Antibody edits against a YraN family protein

A lysine on one helix of the target, a YraN family protein from Anaerotignum, meets acidic, aromatic and aliphatic side chains of the starting antibody Fv. All structures and outcomes here are predictions from a modelled interface, not measurements.

Target: MKNLRPQEGDTTTDKGGRGETLAAKQMQKMGYEILERNFHALRGEIDIIAKKENTIVFTEVKYRKNETMGTPAEAVDSRKQQNIIRAAKAYIAQECLMEMGYDFRFDVAEVLTSEEKTYFRYTEDAFRLSE

Starting antibody: VH: QVQLQESGAELVRPGASVKLSCKASGYTYTISSMNWVKQRPGQGLEWIGNIDTRDDKINYNQKFKDKATLTVDKSSNTAYIQLSSPTSEDSAVYYCTRTIFFFYYWGQGTTLTVSA VL: DIQLTQSPALMSASPGEKVTMTCSASSSVLDVYWYQQKPRSSPKPWIYLTLFLASGVPARFSGSGSGTSYSLTISSMEAEDAATYYCQQDESGLYTFGGGTKLELK

Backbone model:
């Protein structure tokens, strides 16, 4: 789990565009190439689709107000997981990725805010197809 | 490319335990399970179960939970299916298949014959 | 357990004929997958997510359906299309296959 770095002055209001933009920038610093944002398919949505080495990741971005790095990670509920998985299957089909030998992974990026500071927490392999 | 090489054909007596193998090559990782599928002569496909190659979590078709034992040896990238107390009903081709979201990569199949 | 029923179990078609086979689920599913199998060969991925053709599958094949009713269609039969076709569902990570439709060249 990568430790967040505080960012002053803009910690309390972000949802959607700002938080996803922050997450995307942090993922780029972690070595991810951003492939797509806000992908919709089959009644599901994926906030960020990215690639690092031979792995394509499908990342859900969450906002957690008044929380710090000591707060336990929030699980993605089962119905949301299924919707993300189905949208990911559609992306793989649409982009013809089945043939290319990639690994696929489902991650969670959390934007945590506390006392005008913003923290970023990234959880790899947060859920799987059968869980 | 991912390739799945299964062990050779087996002929066993009723009740003699048997263990079939499936060696994977051509690296893919992370969101993948090794699945086993049974096909009796002239009949359709039955999913037996799968094993997650990272943490060894196993899901069984209820029909096979007392018949099959799935394991993996991560150092050799080889998955195994062990069949307990085989009967003539267990005579079939056993496929290993690996998927991210559907059964895309298939082994060539291993024929098991349980003699009368 | 979700049961998949394929119909017909056996059918024949002449070259150029339109072929349609069905897969019915005992309860609603989100996706159906199709496989082609020829004698003495492993199944081949054919159609996934109900609609998408696997790599190398000819454009004369299509899939359709939703809920409990799904179909595989060949717009114009060719000799190499003679095979057994299986449908499959993956609801909640539990997989079931249909009994298959054997398609023969007439």
């Amino acid at each position: 789990m990568k430790n967040l770095r505080p960012q002053e002055g803009d910690t309390t209001t972000d949802k959607g565009g700002r938080g996803e933009t922050l997450a995307a920038k942090q993922m780029q610093k972690m070595g991810y190439e951003i492939l797509e944002r806000n992908f919709h398919a089959l009644r599901g949505e994926i906030d960020i689709i990215a690639k690092k080495e031979n792995t394509i990741v499908f990342t859900e971005v969450k906002y957690r107000k008044n929380e710090t790095m000591g707060t336990p990670a929030e699980a993605v509920d089962s119905r949301k997981q299924q919707n993300i998985i189905r949208a990911a299957k559609a992306y793989i089909a649409q982009e013809c990725l089945m043939e290319m030998g990639y690994d696929f992974r489902f991650d969670v990026a959390e934007v945590l805010t506390s006392e005008e500071k913003t923290y970023f927490r990234y959880t790899e392999d947060a859920f799987r197809l059968s869980e | 490319q991912v390739q799945l090489q299964e062990s050779g054909a087996e002929l066993v007596r009723p009740g003699a335990s048997v263990k079939l193998s499936c060696k994977a090559s051509g690296y893919t990782y992370t969101i993948s399970s090794m699945n086993w599928v049974k096909q009796r002569p002239g009949q359709g496909l039955e999913w037996i179960g799968n094993i997650d190659t990272r943490d060894d979590k196993i899901n069984y078709n209820q029909k096979f939970k007392d018949k099959a034992t799935l394991t993996v040896d991560k150092s050799s990238n080889t998955a195994y299916i062990q069949l307990s107390s085989p009967t003539s009903e267990d005579s079939a081709v056993y496929y290993c298949t690996r998927t991210i979201f559907f059964f895309y990569y298939w082994g060539q199949g291993t024929t098991l014959t349980v003699s009368a | 357990d979700i049961q998949l029923t394929q119909s017909p179990a056996l059918m024949s078609a002449s070259p150029g004929e339109k072929v349609t086979m069905t897969c019915s689920a005992s309860s609603s599913v989100l996706d159906v997958y199709w496989y082609q199998q020829k004698p003495r060969s492993s199944p081949k991925p054919w159609i996934y997510l109900t609609l998408f053709l696997a790599s190398g599958v000819p454009a004369r094949f299509s899939g359709s359906g939703s809920g409990t009713s799904y179909s595989l269609t060949i717009s114009s039969m060719e000799a190499e299309d003679a095979a057994t076709y299986y449908c499959q569902q993956d609801e909640s990570g539990l997989y079931t296959f249909g009994g298959g439709t054997k398609l023969e060249l007439k």

That lysine, Lys89, pairs with light Asp90 and lies against heavy Phe101. The site also offers hydrophobic Ile92, Met98 and Phe104, basic Arg86 and Arg128, and acidic Glu99, Asp103 and Asp125. Antibody residues are marked heavy or light and numbered sequentially along each chain; unmarked residues are the target's. The baseline is the best design so far.

1. Q: What does light L30E + light L49D do, when light Leu30 grazes Arg86 and light Leu49 rests on Lys89 and Ala90? A: Predicted affinity falls sharply, and the start remains the baseline. No reliable pose emerges to explain this, though burying a charge at light 49 may be costly even beside a lysine.

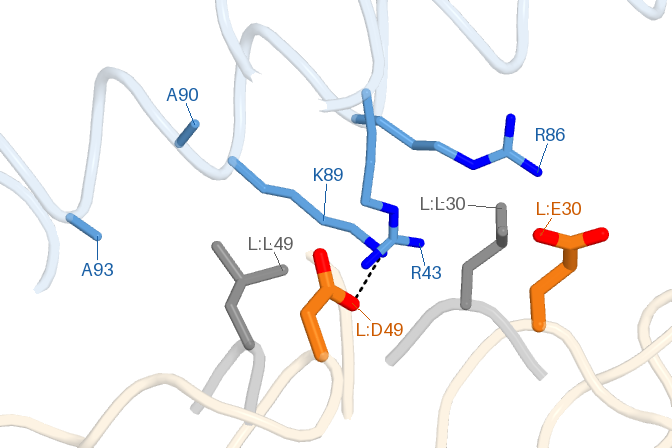
Light L49D + light L30E near Arg86, Lys89 and Ala90, with old side chains gray, new ones orange and target residues blue. Throughout, dashed lines are the polar contacts of just the one model drawn; the text counts only contacts that most of the models share.

2. Q: Heavy Tyr29 skims Asp103, heavy Ile31 contacts Phe104 and Arg105, heavy Asp55 pairs with Arg128, and light Leu30 grazes Arg86. What follows from heavy Y29F + heavy I31K + heavy D55G + light L30Y? A: Predicted binding is about unchanged, so the baseline stays. Heavy Lys31 hydrogen-bonds to Thr55 but sits near positive Arg105, light Tyr30 leans on Arg86, and the heavy 55 salt bridge disappears. Gains and losses may cancel.

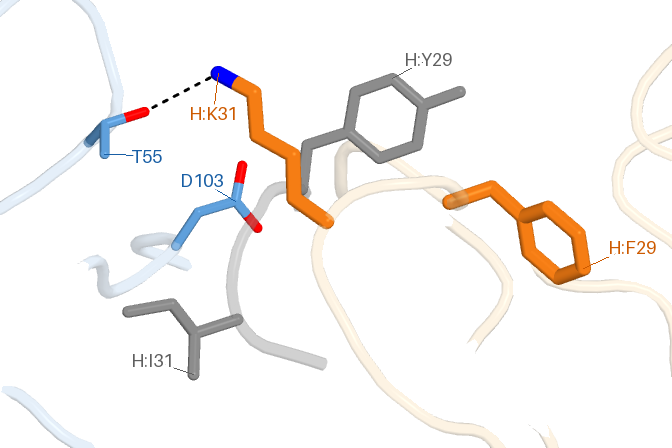
Heavy I31K + heavy Y29F near Thr55 and Asp103, with the old binder laid onto the new pose.

3. Q: Heavy Arg54 pairs with Asp125, light Leu30 grazes Arg86, light Tyr48 covers Ala93, and light Asp90 pairs with Lys89. How does heavy R54A + light L30I + light Y48R + light D90L fare? A: It underperforms badly in silico and is dropped. Its placement is uncertain, but removing charge partners and an aromatic contact together plausibly costs too much.

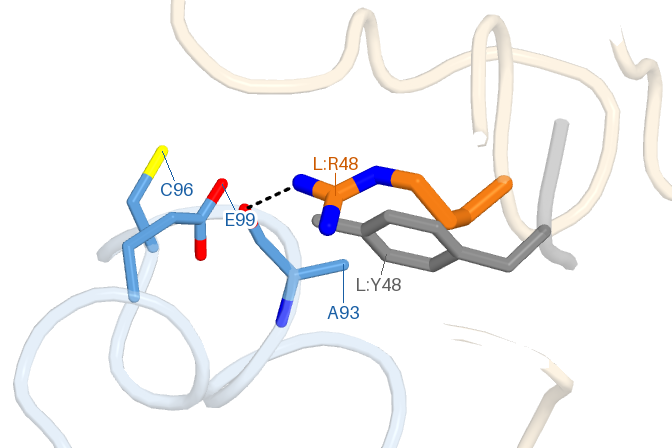
Light Y48R beside Ala93, Cys96 and Glu99.

4. Q: What about heavy R54Y + heavy I100S, where the arginine meets Asp125 and Arg128 and the isoleucine touches Phe104? A: The predicted effect is roughly neutral, and the baseline stands. In a shifted pose, heavy Tyr54 lies against Arg128, while heavy Ser100 only brushes Met98. Heavy Phe101 now reaches Phe104, perhaps compensating for the isoleucine.

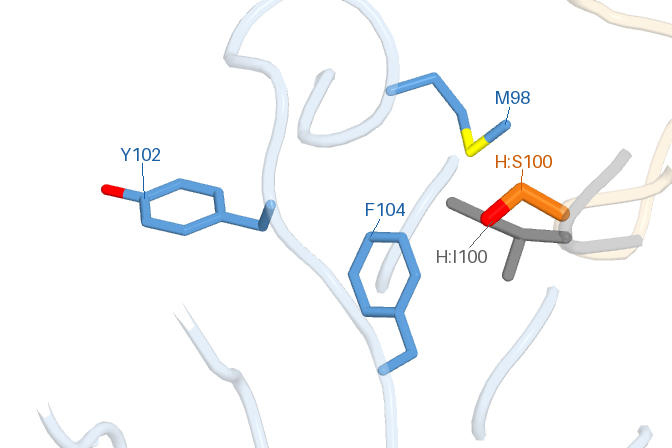
Heavy I100S among Met98, Tyr102 and Phe104.

5. Q: Heavy Asp52 in CDR-H2 pairs with Arg128, and heavy Ile100 in CDR-H3 touches Phe104. What does heavy D52Y + heavy I100V bring? A: Predicted affinity rises, and this mutant becomes the baseline. The pose shifts, with heavy Tyr52 lying against Arg128 and Ser130 and hydrogen-bonding to the Ser130 backbone. Heavy Val100 keeps Phe104, and heavy Arg54 gains a salt bridge to Glu124. A ring with a polar tip probably suits this loop, though neither edit is tested alone.

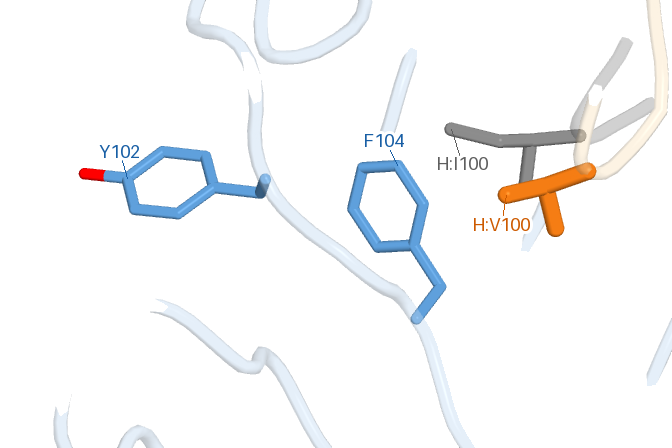
Heavy I100V beside Tyr102 and Phe104.

6. Q: Heavy Tyr52 holds Arg128 and Ser130, light Leu30 contacts Arg86, and light Tyr33 and light Leu49 meet Lys89. How does heavy Y52R + light L30Y + light Y33N + light L49I compare? A: It is far inferior by the score and is discarded. Heavy Arg52 keeps the Ser130 backbone bond but crowds Arg128 with like charge, and light Asn33 loses the hydrogen bond to Lys89. Either could contribute.

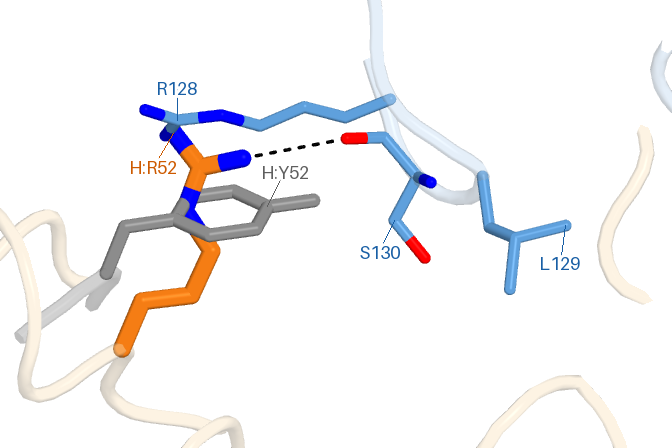
Heavy Y52R beside Arg128, Leu129 and Ser130.

7. Q: With heavy Tyr104 against Glu99 and heavy Tyr105 skimming Met98 and Gly101, what does heavy Y104H + heavy Y105D do? A: Predicted binding is reduced, so both tyrosines stay. Heavy His104 contacts Met98 and Glu99, but heavy Asp105 finds no lasting partner, and hydrogen bonds to Ser130 vanish elsewhere. An added acid may be unwelcome near Glu99.

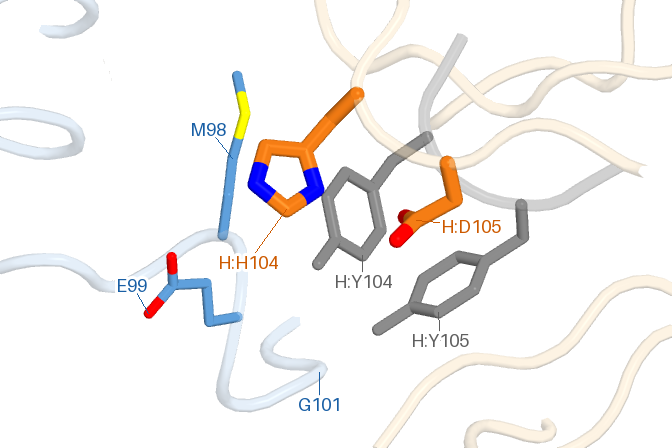
Heavy Y104H + heavy Y105D near Met98, Glu99 and Gly101.

8. Q: Light Leu30 rests on Arg86, and light Ala54 scarcely reaches Glu99. What comes of light L30Y + light A54I? A: The mutant outperforms the baseline in silico and replaces it. Light Tyr30 spans Arg43 and Arg86, hydrogen-bonding to the latter, while light Ile54 presses against Glu99. The larger side chains likely fill spare room, although heavy Tyr52 loses its Ser130 bond.

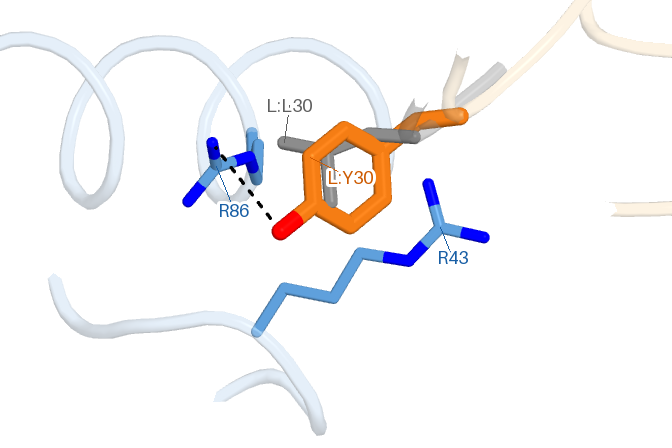
Light L30Y beside Arg43 and Arg86.

9. Q: Heavy Ile31 now just brushes Asp103, and light Tyr30 meets Arg43 and Arg86. What happens with heavy I31A + light Y30D? A: Predicted binding is essentially unchanged, and the baseline is kept. Heavy Ala31 makes no stable contact, though neighbouring heavy Ser32 bonds to Asp103. Light Asp30 forms a salt bridge with Arg86, which may substitute for the ring's packing.

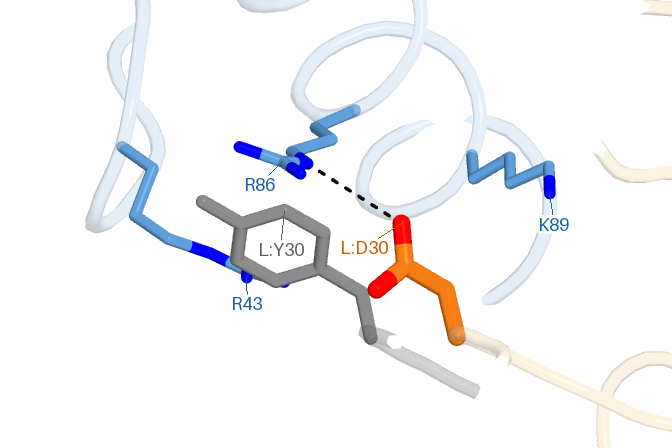
Light Y30D near Arg43, Arg86 and Lys89.

10. Q: How does heavy Y52W + heavy F101L fare, given that the tyrosine lies on Arg128 and the phenylalanine among Lys89, Ile92 and Met98? A: The predicted effect is strongly negative, and neither edit is kept. Heavy Trp52 contacts Arg128 and Leu129, and heavy Leu101 retains the phenylalanine's partners. The contacts do not explain so large a drop; poorer shape fit is one possibility.

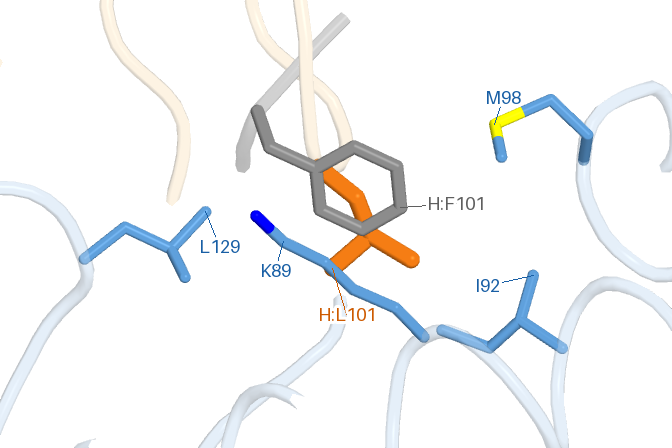
Heavy F101L among Lys89, Ile92, Met98 and Leu129.

11. Q: Heavy Ile31 and heavy Ser32 graze Asp103, light Tyr30 meets Arg43 and Arg86, and light Leu51 has no regular partner. What about heavy I31A + heavy S32M + light Y30D + light L51S? A: Predicted binding is improved, and all four edits enter the baseline. The backbones of heavy Thr30, heavy Ala31 and heavy Met32 hydrogen-bond to Asp103, and light Asp30 pairs with Arg86. Only heavy S32M + light L51S separates this from mutant 9. Since light Ser51 stays clear of the target, the methionine is the likelier cause, perhaps by settling CDR-H1 against Asp103.

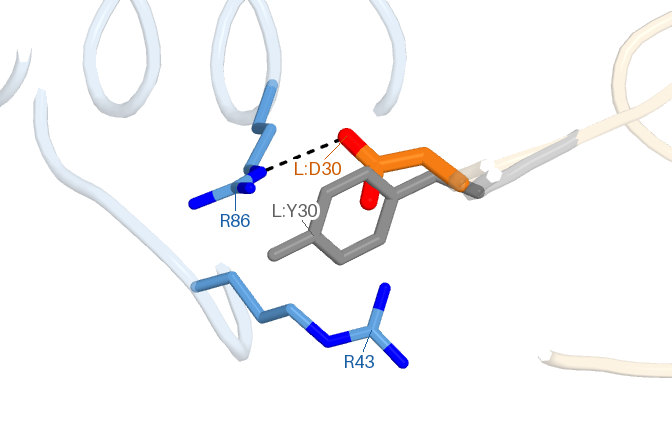
Light Y30D beside Arg43 and Arg86.

12. Q: Light Leu53 skims Glu99, and the backbone of light Gly93 bonds to Ser130. What does light L53N + light G93L change? A: It underperforms in silico and is set aside. Light Asn53 still only skims Glu99. Light Leu93 touches Ser130 and Glu131 without the backbone bond, and heavy Tyr52 and heavy Asn59 lose Ser130, suggesting that the bulk displaces the target's tail.

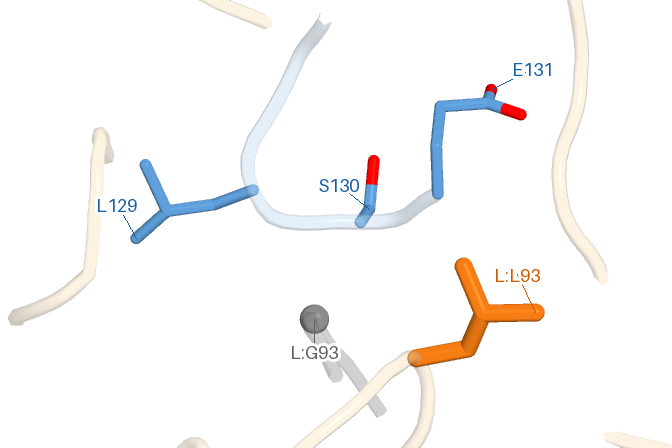
Light G93L near Leu129, Ser130 and Glu131.

13. Q: Heavy Tyr52 holds Arg128 and Ser130, and heavy Asn59 touches Ser130. What follows from heavy Y52R + heavy N59K? A: Predicted affinity falls steeply, leaving the baseline in place. Heavy Lys59 bonds to the Ser130 backbone, but heavy Arg52 again sits by Arg128, and some CDR-H1 contacts are lost. Charge repulsion would fit both this result and mutant 6.

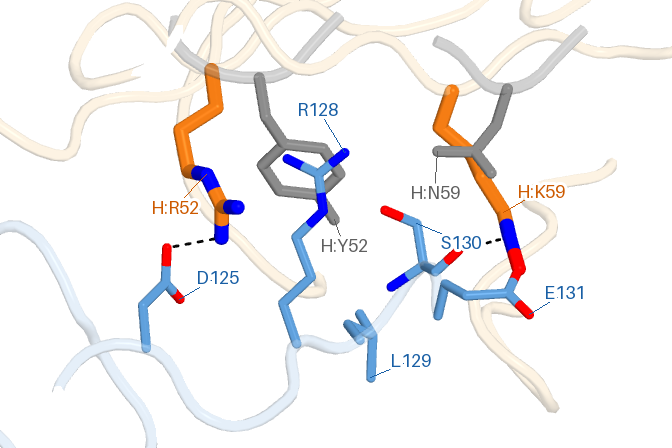
Heavy Y52R + heavy N59K near Asp125, Arg128 and Ser130.

14. Q: Heavy Tyr52 hydrogen-bonds to the Ser130 backbone, and heavy Asp55 pairs with Arg128. How does heavy Y52F + heavy D55N compare? A: It is much inferior by the score and is not kept. Heavy Phe52 preserves the packing without the hydrogen bond, heavy Asn55 hardly reaches Arg128, and backbone bonds to Asp103 are lost. Losing the salt bridge was tolerated in mutant 2 and losing the Ser130 bond in mutant 8, so the combined losses may be what matters.

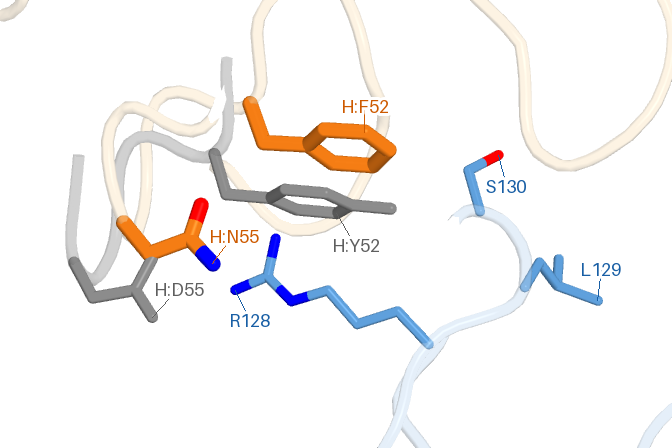
Heavy Y52F + heavy D55N near Arg128, Leu129 and Ser130.

The best design is mutant 11, which far outperforms the start in silico. It carries heavy I31A + heavy S32M + heavy D52Y + heavy I100V + light L30D + light L51S + light A54I.

Final antibody: VH: QVQLQESGAELVRPGASVKLSCKASGYTYTAMSMNWVKQRPGQGLEWIGNIYTRDDKINYNQKFKDKATLTVDKSSNTAYIQLSSPTSEDSAVYYCTRTVFFFYYWGQGTTLTVSA VL: DIQLTQSPALMSASPGEKVTMTCSASSSVDDVYWYQQKPRSSPKPWIYLTSFLISGVPARFSGSGSGTSYSLTISSMEAEDAATYYCQQDESGLYTFGGGTKLELK

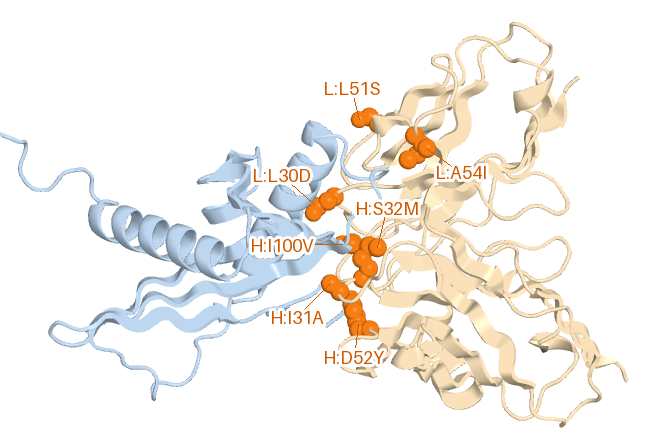
The final complex, with the target pale blue, the antibody pale orange and side chains that differ from the start as orange spheres.

The predictions favor a hydrophobic centre ringed by matched polar partners. In the centre, heavy Val100, heavy Phe101 and heavy Phe102 cover Phe104, Ile92 and Met98, while light Tyr48 and light Leu49 lie along the helix. Around it, acids at light 30, light 90 and heavy 55 meet Arg86, Lys89 and Arg128 respectively, with tyrosine also serving at light 30. Asp103 takes backbone hydrogen bonds from CDR-H1, and Glu99 lies against heavy Tyr104 and light Ile54. The Arg128 to Ser130 loop appears best served by tyrosine at heavy 52 and glycine at light 93.

Because the edits came in groups, the cautions are inferences. The predictions argue against replacing heavy Tyr52, whether with a positive charge or another ring, and against adding bulk at light 93, putting acids at light 49 or heavy 105, or stripping Lys89 of its partners.